Biochemist: The target is SecB, a preprotein translocase subunit from a Prolixibacteraceae bacterium, and the binder is a nanobody.

Target: MEQVNINFQLKGIELLDINLNSPQIPLNPERIYNFNINIEQRISKEEKLVIVITSIDLVHEPDKQCHATIKTSCIFFVENILDFVSANSQQIDLPEHFIITLNSISLSTTRGIMFSQFKGTFMHHVLLPILDPSTLKLTKLDAE

Starting nanobody: EVQLVESGGGLVQAGGSLRLSCVASGIKNGLHLMAWYRQPPGNERDWVATIAASYTLYADSVKGRFTVSRDNAKNTLYLQMNSLEPEDTATYYCWDLYREIWGQGTLVTVSS

A model of the two together, with the target as the first chain:
């Protein structure tokens, strides 16, 4: 006899934007980037979707200039999403551990996209680090 | 600035077909997650269909009759509507979920 389960699938992945700003000065091959990461979620009750949008700015530590930006989305179908409708607001209130799960999958997906997109560029050595999942608690609900 | 403009609406007899278009202007990176909604007279907007790069989803009421598609070279979203019923009468809107922009709408009237 089990607790509430969350049934979900990754339905799609999109590269929304990518910019590379090549520096005038050759790069030091050592670890020299700060990753400014923003993760937001948008929910569509009618489609039973949670869309996770990941935005990353790659700022070169020595010169404080942004050398790359990337924005992606991961589209999750959540079959039982309506089990999480708030009694008071008609909004979807997802469990914190599920929010973290979706954000972690989305960040890992973005890491793979970055690896592929940066191959053959001046950013080819850059890899998104592993982050503490507890820091990935960001939510933006789709308001109706 | 990005704008969405729907067209192709009109009067059609039950059982007929229409194709709606939604042209996006001011777009740099093409269309991404897009949807069609409809608003029947005197009612709220209802979801119809959603399209992304490799994924489509339809409301049960239109499944099998409507087909959503897009042409990113033309920045255009399409809705092919077949076997139309009087219940399909509504103003149809395109929605860019990522940019959170609605179109102006196009009226479809299905007569019995």
């Amino acid at each position: 006899m089990e607790q509430v389960n969350i049934n979900f699938q990754l339905k799609g992945i999109e590269l929304l934007d990518i910019n590379l700003n090549s520096p005038q000065i050759p790069l030091n091959p050592e670890r020299i980037y700060n990753f400014n990461i923003n993760i937001e979620q948008r929910i569509s009750k009618e489609e039973k979707l949670v869309i996770v949008i990941t935005s990353i700015d790659l700022v070169h530590e020595p010169d404080k200039q942004c050398h790359a930006t990337i924005k992606t989305s991961c589209i999750f179908f959540v079959e039982n999403i309506l089990d999480f409708v708030s009694a008071n607001s008609q909004q979807i209130d997802l469990p914190e551990h599920f929010i973290i799960t979706l954000n972690s999958i989305s960040l890992s997906t973005t890491r793979g996209i970055m690896f592929s997109q940066f191959k053959g560029t001046f950013m080819h050595h850059v890899l998104l680090p592993i982050l503490d999942p507890s820091t990935l608690k960001l939510t933006k609900l789709d308001a109706e | 600035e990005v704008q969405l403009v729907e067209s192709g609406g009109g009067l059609v007899q039950a059982g007929g077909s229409l194709r709606l278009s939604c042209v996006a202007s001011g777009i740099k990176n093409g269309l991404h997650l897009m949807a069609w909604y409809r608003q029947p007279p005197g009612n709220e907007r209802d979801w119809v269909a959603t399209i992304a790069a490799s994924y489509t989803l339809y409301a049960d009421s239109v499944k099998g009759r409507f087909t959503v598609s897009r042409d990113n070279a033309k920045n255009t979203l399409y809705l092919q509507m077949n076997s139309l019923e009087p219940e399909d009468t509504a103003t149809y809107y395109c929605w860019d979920l990522y940019r959170e922009i609605w179109g102006q709408g196009t009226l479809v009237t299905v007569s019995s």

What is the site like?

Structural biologist: It is mostly strands, where the target's hydrophobic Leu49, Ile51 and Ile75 lie among charged residues such as Glu14, Arg42 and the helical Glu47. Replacements are always in the nanobody, numbered sequentially rather than by an antibody scheme. All structures and binding changes here are computed, with no measurement to confirm them.

Biochemist: Does Leu33→Tyr + Leu97→Val raise, lower or preserve binding?

Structural biologist: It lowers predicted binding sharply. In the starting design, our incumbent, CDR1's Leu33 rests on target Ile51 and Ile75, while CDR3's Leu97 touches Ile51 and hydrogen-bonds through its backbone to target Arg42. The mutant has no reliable pose; changing both residues may disrupt their shared hydrophobic contact.

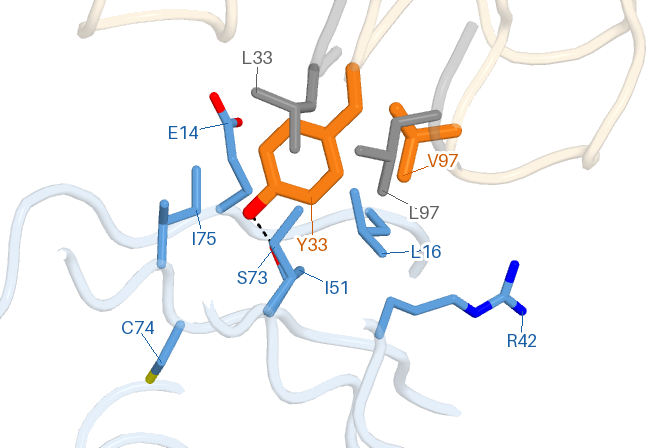
Leu33→Tyr + Leu97→Val near target Arg42, Ile51 and Ile75, with old side chains gray, new ones orange and target residues blue. Dashes in these pictures mark polar contacts in a single prediction; the text counts only contacts that most of the models share.

Biochemist: Is binding preserved with Leu33→Tyr alone?

Structural biologist: No, it is predicted to fall steeply, again without a dependable pose. In this background, a larger, partly polar ring apparently cannot take over leucine's fit against the target isoleucines.

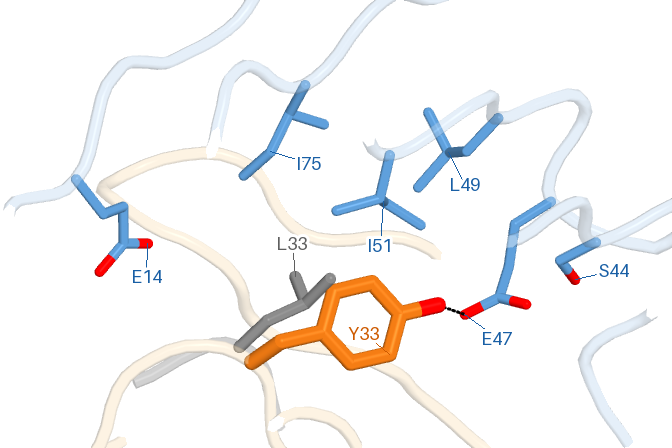
Leu33→Tyr with target Ser44, Glu47, Leu49, Ile51 and Ile75.

Biochemist: Is Asn29→Arg + Glu100→Asp a poorer binder than the incumbent?

Structural biologist: Yes, far poorer in the model. CDR1's Asn29 hydrogen-bonds to target Asp17, and CDR3's Glu100 forms a salt bridge with target Arg42. The new charges look suitable, but the lengths change, and with no convincing pose neither replacement can be singled out.

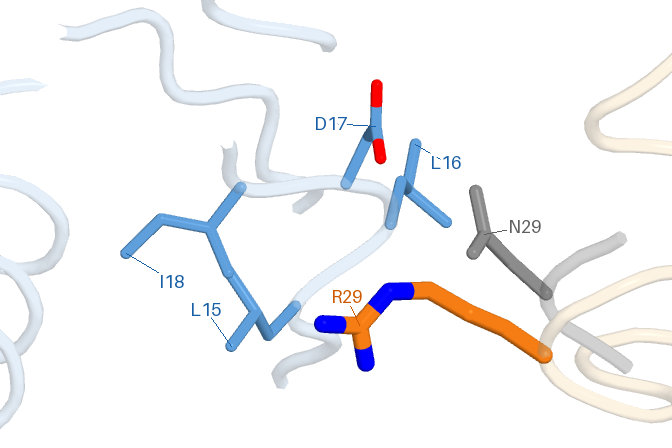
Asn29→Arg beside target Leu16 and Asp17.

Biochemist: Does Leu33→Pro gain or lose affinity?

Structural biologist: It loses much of its predicted affinity and cannot be placed confidently. Proline probably lacks leucine's reach toward target Ile51 and Ile75, and it also constrains the backbone.

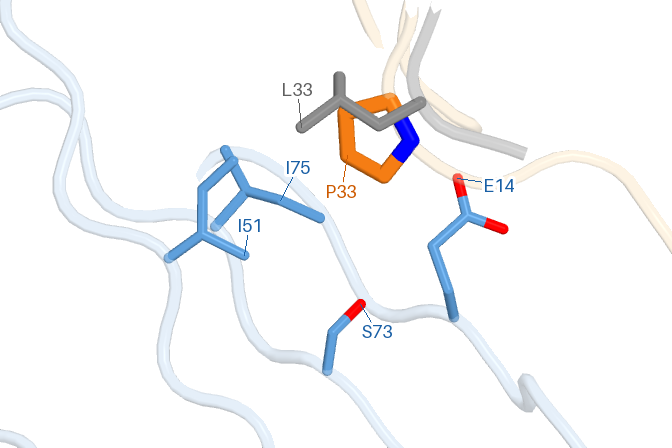
Leu33→Pro near target Ile51 and Ile75.

Biochemist: What does Leu33→Asn + Tyr55→Gln do to binding?

Structural biologist: It lowers it greatly in the prediction, leaving the pose uncertain. Polar amides replace both the leucine facing the target isoleucines and the CDR2 ring lying against target Lys11. Lost hydrophobic surface at either position could be responsible.

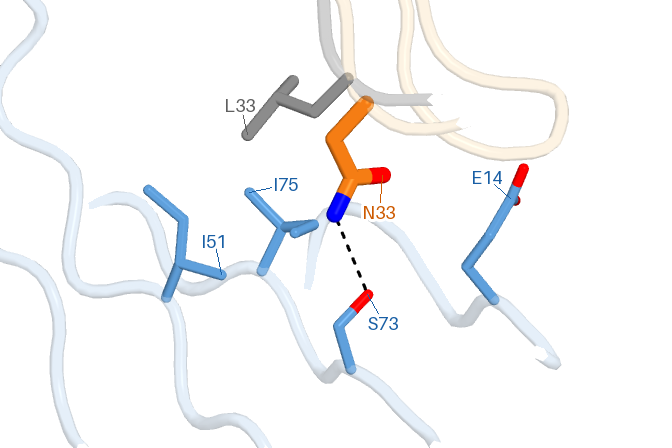
Leu33→Asn near target Ile51 and Ile75.

Biochemist: Does binding survive Tyr98→Phe?

Structural biologist: It is predicted to be reduced. CDR3's Tyr98 lies against target Leu16, Ile53 and Lys71, hydrogen-bonding to Lys71 and, through its backbone, to Arg42. Phenylalanine lacks only the hydroxyl, yet gives no trustworthy pose, suggesting that this group helps anchor the ring.

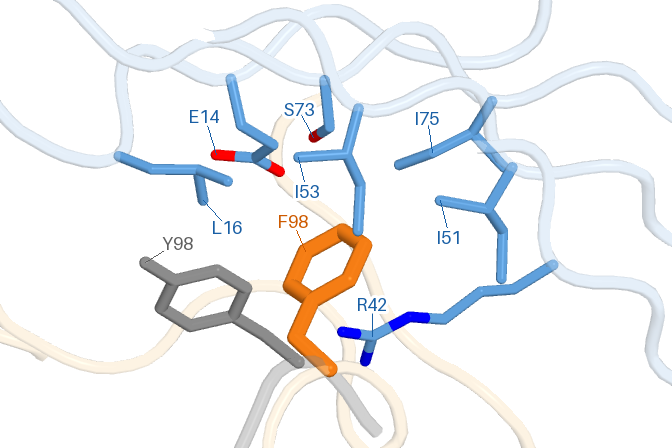
Tyr98→Phe among target Glu14, Leu16, Ile53 and Ser73.

Biochemist: Is Leu33→Tyr + Leu97→Phe a poorer binder than the incumbent?

Structural biologist: No, it is a better predicted binder and becomes the incumbent. Tyr33 hydrogen-bonds to target Ser44 and Glu47 and contacts Leu49 and Ile51. Phe97 keeps the backbone bond and the Ile51 contact, and adds packing against Arg42, while framework Tyr37 loses its bond to Glu47. Since Tyr33 fares badly beside leucine or valine, it seems to need this aromatic partner. Phe97 alone is untested.

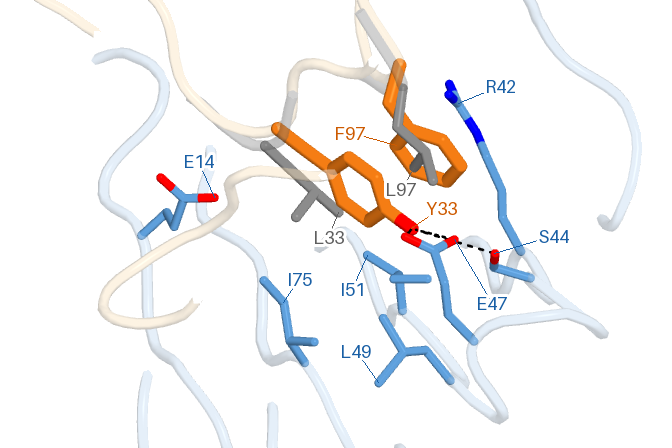
Leu33→Tyr + Leu97→Phe with target Arg42, Ser44, Glu47, Leu49 and Ile51.

Biochemist: Does Tyr55→Arg + Phe97→Ala gain or lose affinity?

Structural biologist: It loses heavily in the calculation, with no settled pose. The incumbent's Tyr55 covers target Lys11, Leu49 and Ile75. Arginine would bring positive charge near that lysine, while alanine removes the ring against target Arg42 and Ile51. Either could hurt.

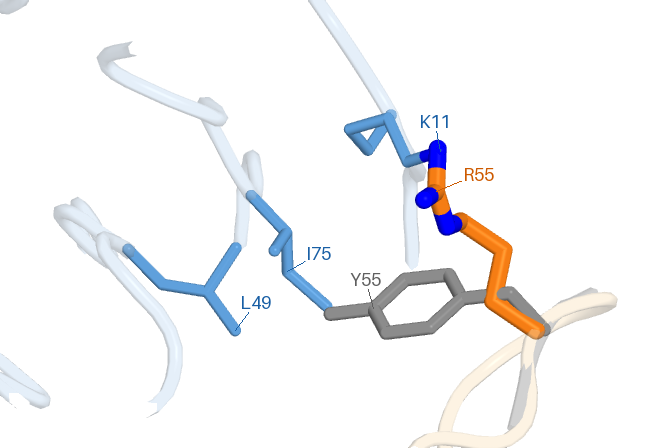
Tyr55→Arg, laid onto the earlier design's pose, near target Lys11, Leu49 and Ile75.

Biochemist: Which way does Leu57→Phe move binding?

Structural biologist: Upward, by prediction, so it is carried forward. CDR2's Leu57 touches target Glu47; the larger ring also reaches Leu49, plausibly burying more hydrophobic surface. Framework Trp47 gains a hydrogen bond to target Glu47 as Tyr33 loses one, and the nanobody's Ala53 gains a backbone bond to target Glu14.

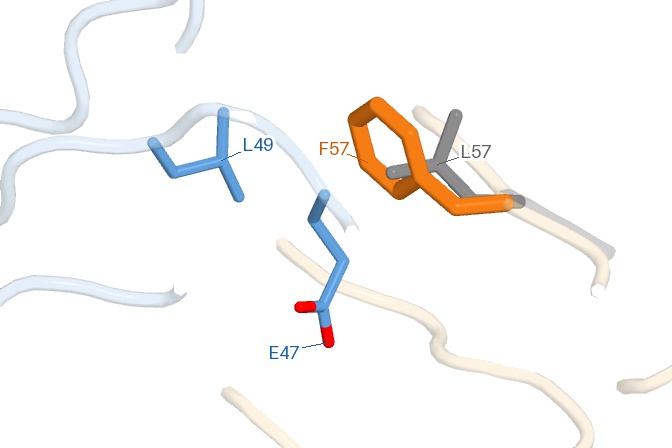
Leu57→Phe beside target Glu47 and Leu49.

Biochemist: Is binding preserved with Tyr55→Phe + Phe57→Ser?

Structural biologist: Preserved and improved in the model, giving a new incumbent. Position 55, by now touching only target Lys11, extends to Leu49 and Ile75 as phenylalanine. Ser57 trades packing for a hydrogen bond to target Glu47, and Tyr33 regains its Glu47 bond but loses the one to Ser44. One ring may be taking over Leu49 from the other, though the two contributions cannot be separated.

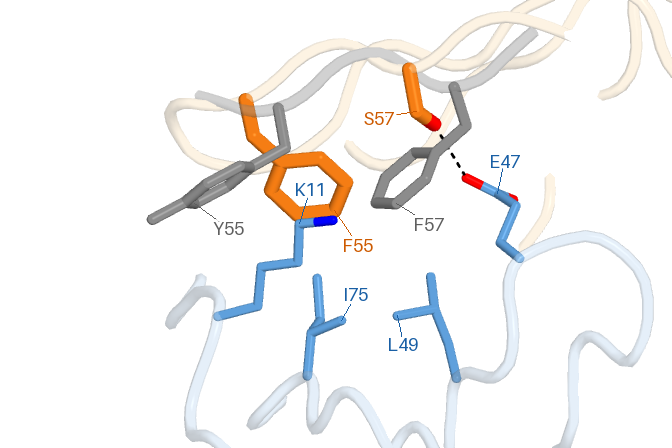
Tyr55→Phe + Phe57→Ser with target Lys11, Glu47, Leu49 and Ile75.

Biochemist: Does Ala52→Pro + Ser57→Gly bind more poorly than the incumbent?

Structural biologist: Yes, it is expected to bind far more poorly. Position 52 only grazes the target either way, while Gly57 gives up the bond to target Glu47 and makes no lasting contact. The nanobody's Tyr98 also loses a bond to target Glu14. Proline and glycine together may alter the shape of CDR2.

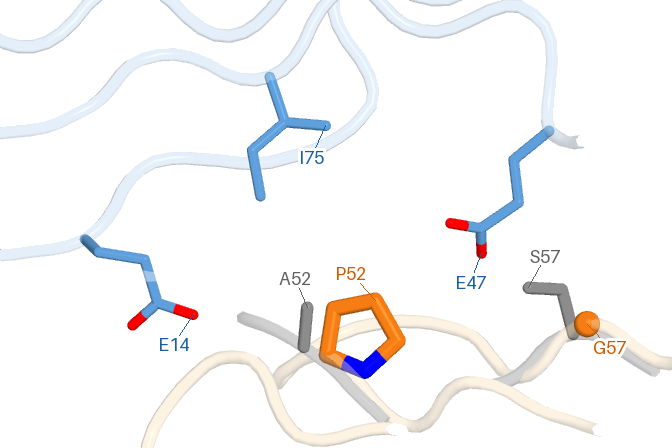
Ala52→Pro + Ser57→Gly near target Glu14, Glu47 and Ile75.

Biochemist: Is affinity gained or lost with Tyr33→Arg + Ala53→Arg?

Structural biologist: Predicted affinity is lost, although the arginines form salt bridges with target Glu47 and Glu14, respectively. Position 33 keeps its contact with target Ile51 but loses Leu49, and position 53 loses its backbone bond to Glu14 and its close fit against Gly12 and Glu14. Charge pairing apparently does not repay those losses.

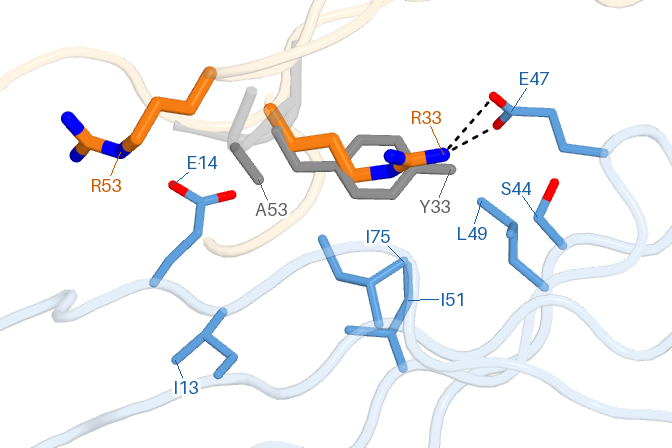
Tyr33→Arg + Ala53→Arg with target Glu14, Glu47, Leu49 and Ile51.

Biochemist: Does Glu100→Pro raise, lower or preserve binding?

Structural biologist: It lowers computed binding markedly. Glutamate both lies along target Arg42 and pairs with its charge, whereas proline keeps no consistent contact. Lost reach or a constrained CDR3 backbone could explain the drop.

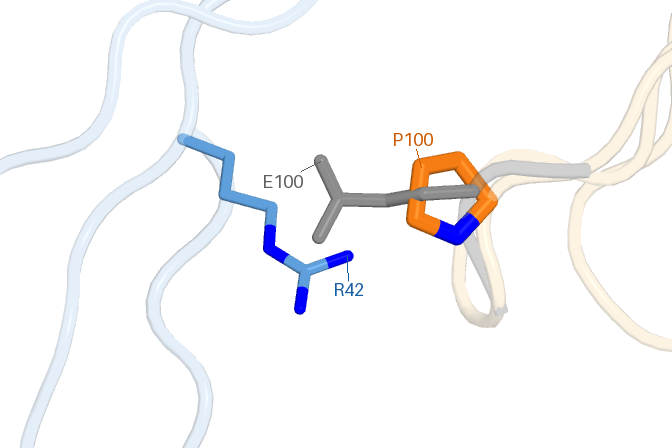
Glu100→Pro beside target Arg42.

Biochemist: Does binding hold up with Ser57→Gly + Phe97→Leu?

Structural biologist: No, the prediction is much weaker, with no credible pose. The mutant removes both the hydroxyl bonded to target Glu47 and the ring against Arg42 and Ile51. It also recreates the unfavorable pairing of Tyr33 with Leu97, although glycine may share the blame.

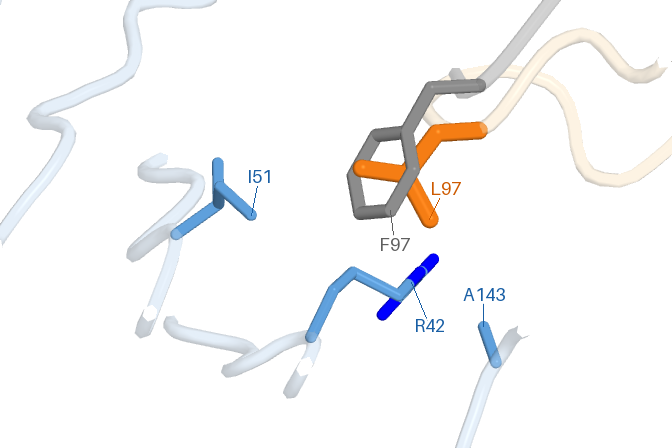
Phe97→Leu near target Arg42 and Ile51.

Biochemist: Is Ser57→Leu + Glu100→Lys a poorer binder than the incumbent?

Structural biologist: No, it is modelled as a better one and takes over. Leu57 exchanges serine's hydrogen bond for packing against target Glu47 and Leu49. Lys100 still lies along target Arg42, despite the like charge, and forms a salt bridge with Asp142 in a target loop instead. Tyr33 and Trp47 regain bonds to target Ser44 and Glu47, respectively. The gain belongs to the pair, since neither is tested alone.

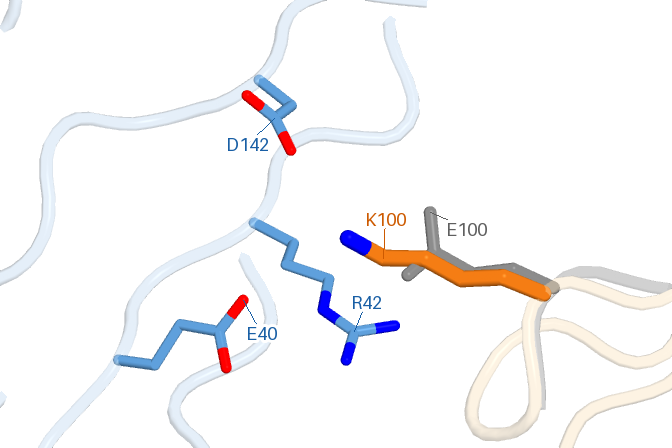
Glu100→Lys with target Glu40, Arg42 and Asp142.

Biochemist: Does Thr50→Asp + Leu57→Ala gain or lose affinity?

Structural biologist: It loses a great deal of predicted affinity, and its pose is unresolved. CDR2's Thr50 hydrogen-bonds to target Glu47, which aspartate would probably repel, while alanine shortens the side chain covering target Leu49.

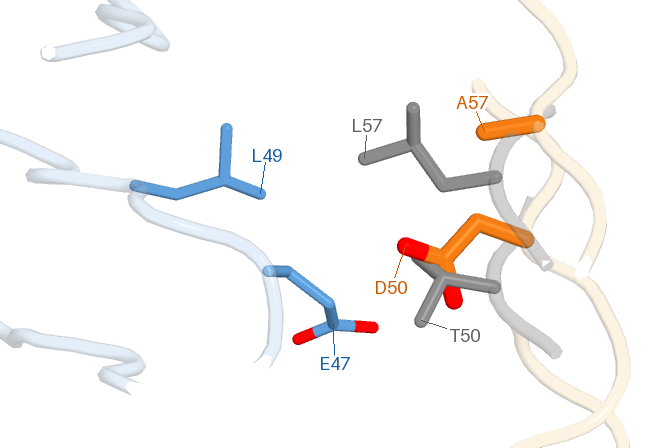
Thr50→Asp + Leu57→Ala near target Glu47 and Leu49.

Biochemist: Which design comes out best overall?

Structural biologist: The one carrying Leu33→Tyr + Tyr55→Phe + Leu97→Phe + Glu100→Lys, with position 57 back at leucine. It has a confident modelled interface and is predicted to bind far better than the start.

Final nanobody: EVQLVESGGGLVQAGGSLRLSCVASGIKNGLHYMAWYRQPPGNERDWVATIAASFTLYADSVKGRFTVSRDNAKNTLYLQMNSLEPEDTATYYCWDFYRKIWGQGTLVTVSS

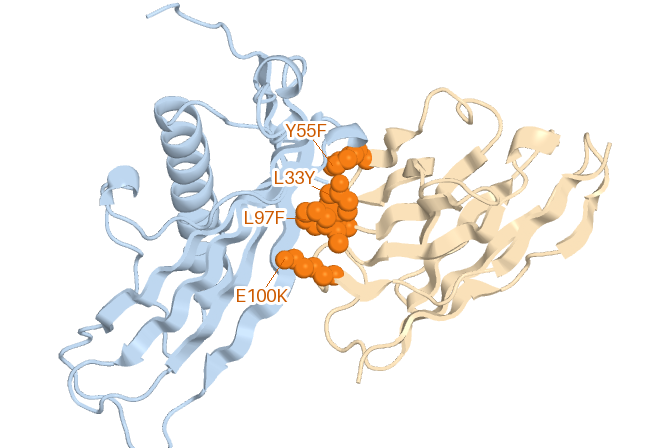
The whole final complex, with the target pale blue, the nanobody pale orange and side chains differing from the start as orange spheres.

Biochemist: So what does this target want from a binder?

Structural biologist: The predictions favor aromatic cover over its hydrophobic strands: Tyr33 together with Phe97 on target Ile51, and Phe55 on target Leu49 and Ile75. They favor keeping Tyr98, whose hydroxyl can bond to target Glu14 and Ser73, and a small Ala53 against target Gly12 and Glu14. Target Glu47 suits neutral hydrogen-bond donors, here Tyr33, Trp47 and Thr50. Position 57 accepts leucine, phenylalanine or serine, depending on its neighbors. Position 100 appears to want a long charged side chain that lies along target Arg42 and finds a salt-bridge partner.

They disfavor proline at 33 or 100 and Tyr33 without Phe97. With less certainty, because these come in pairs, they also disfavor glycine or alanine at 57, an acid facing target Glu47, and arginines that trade close packing for charge.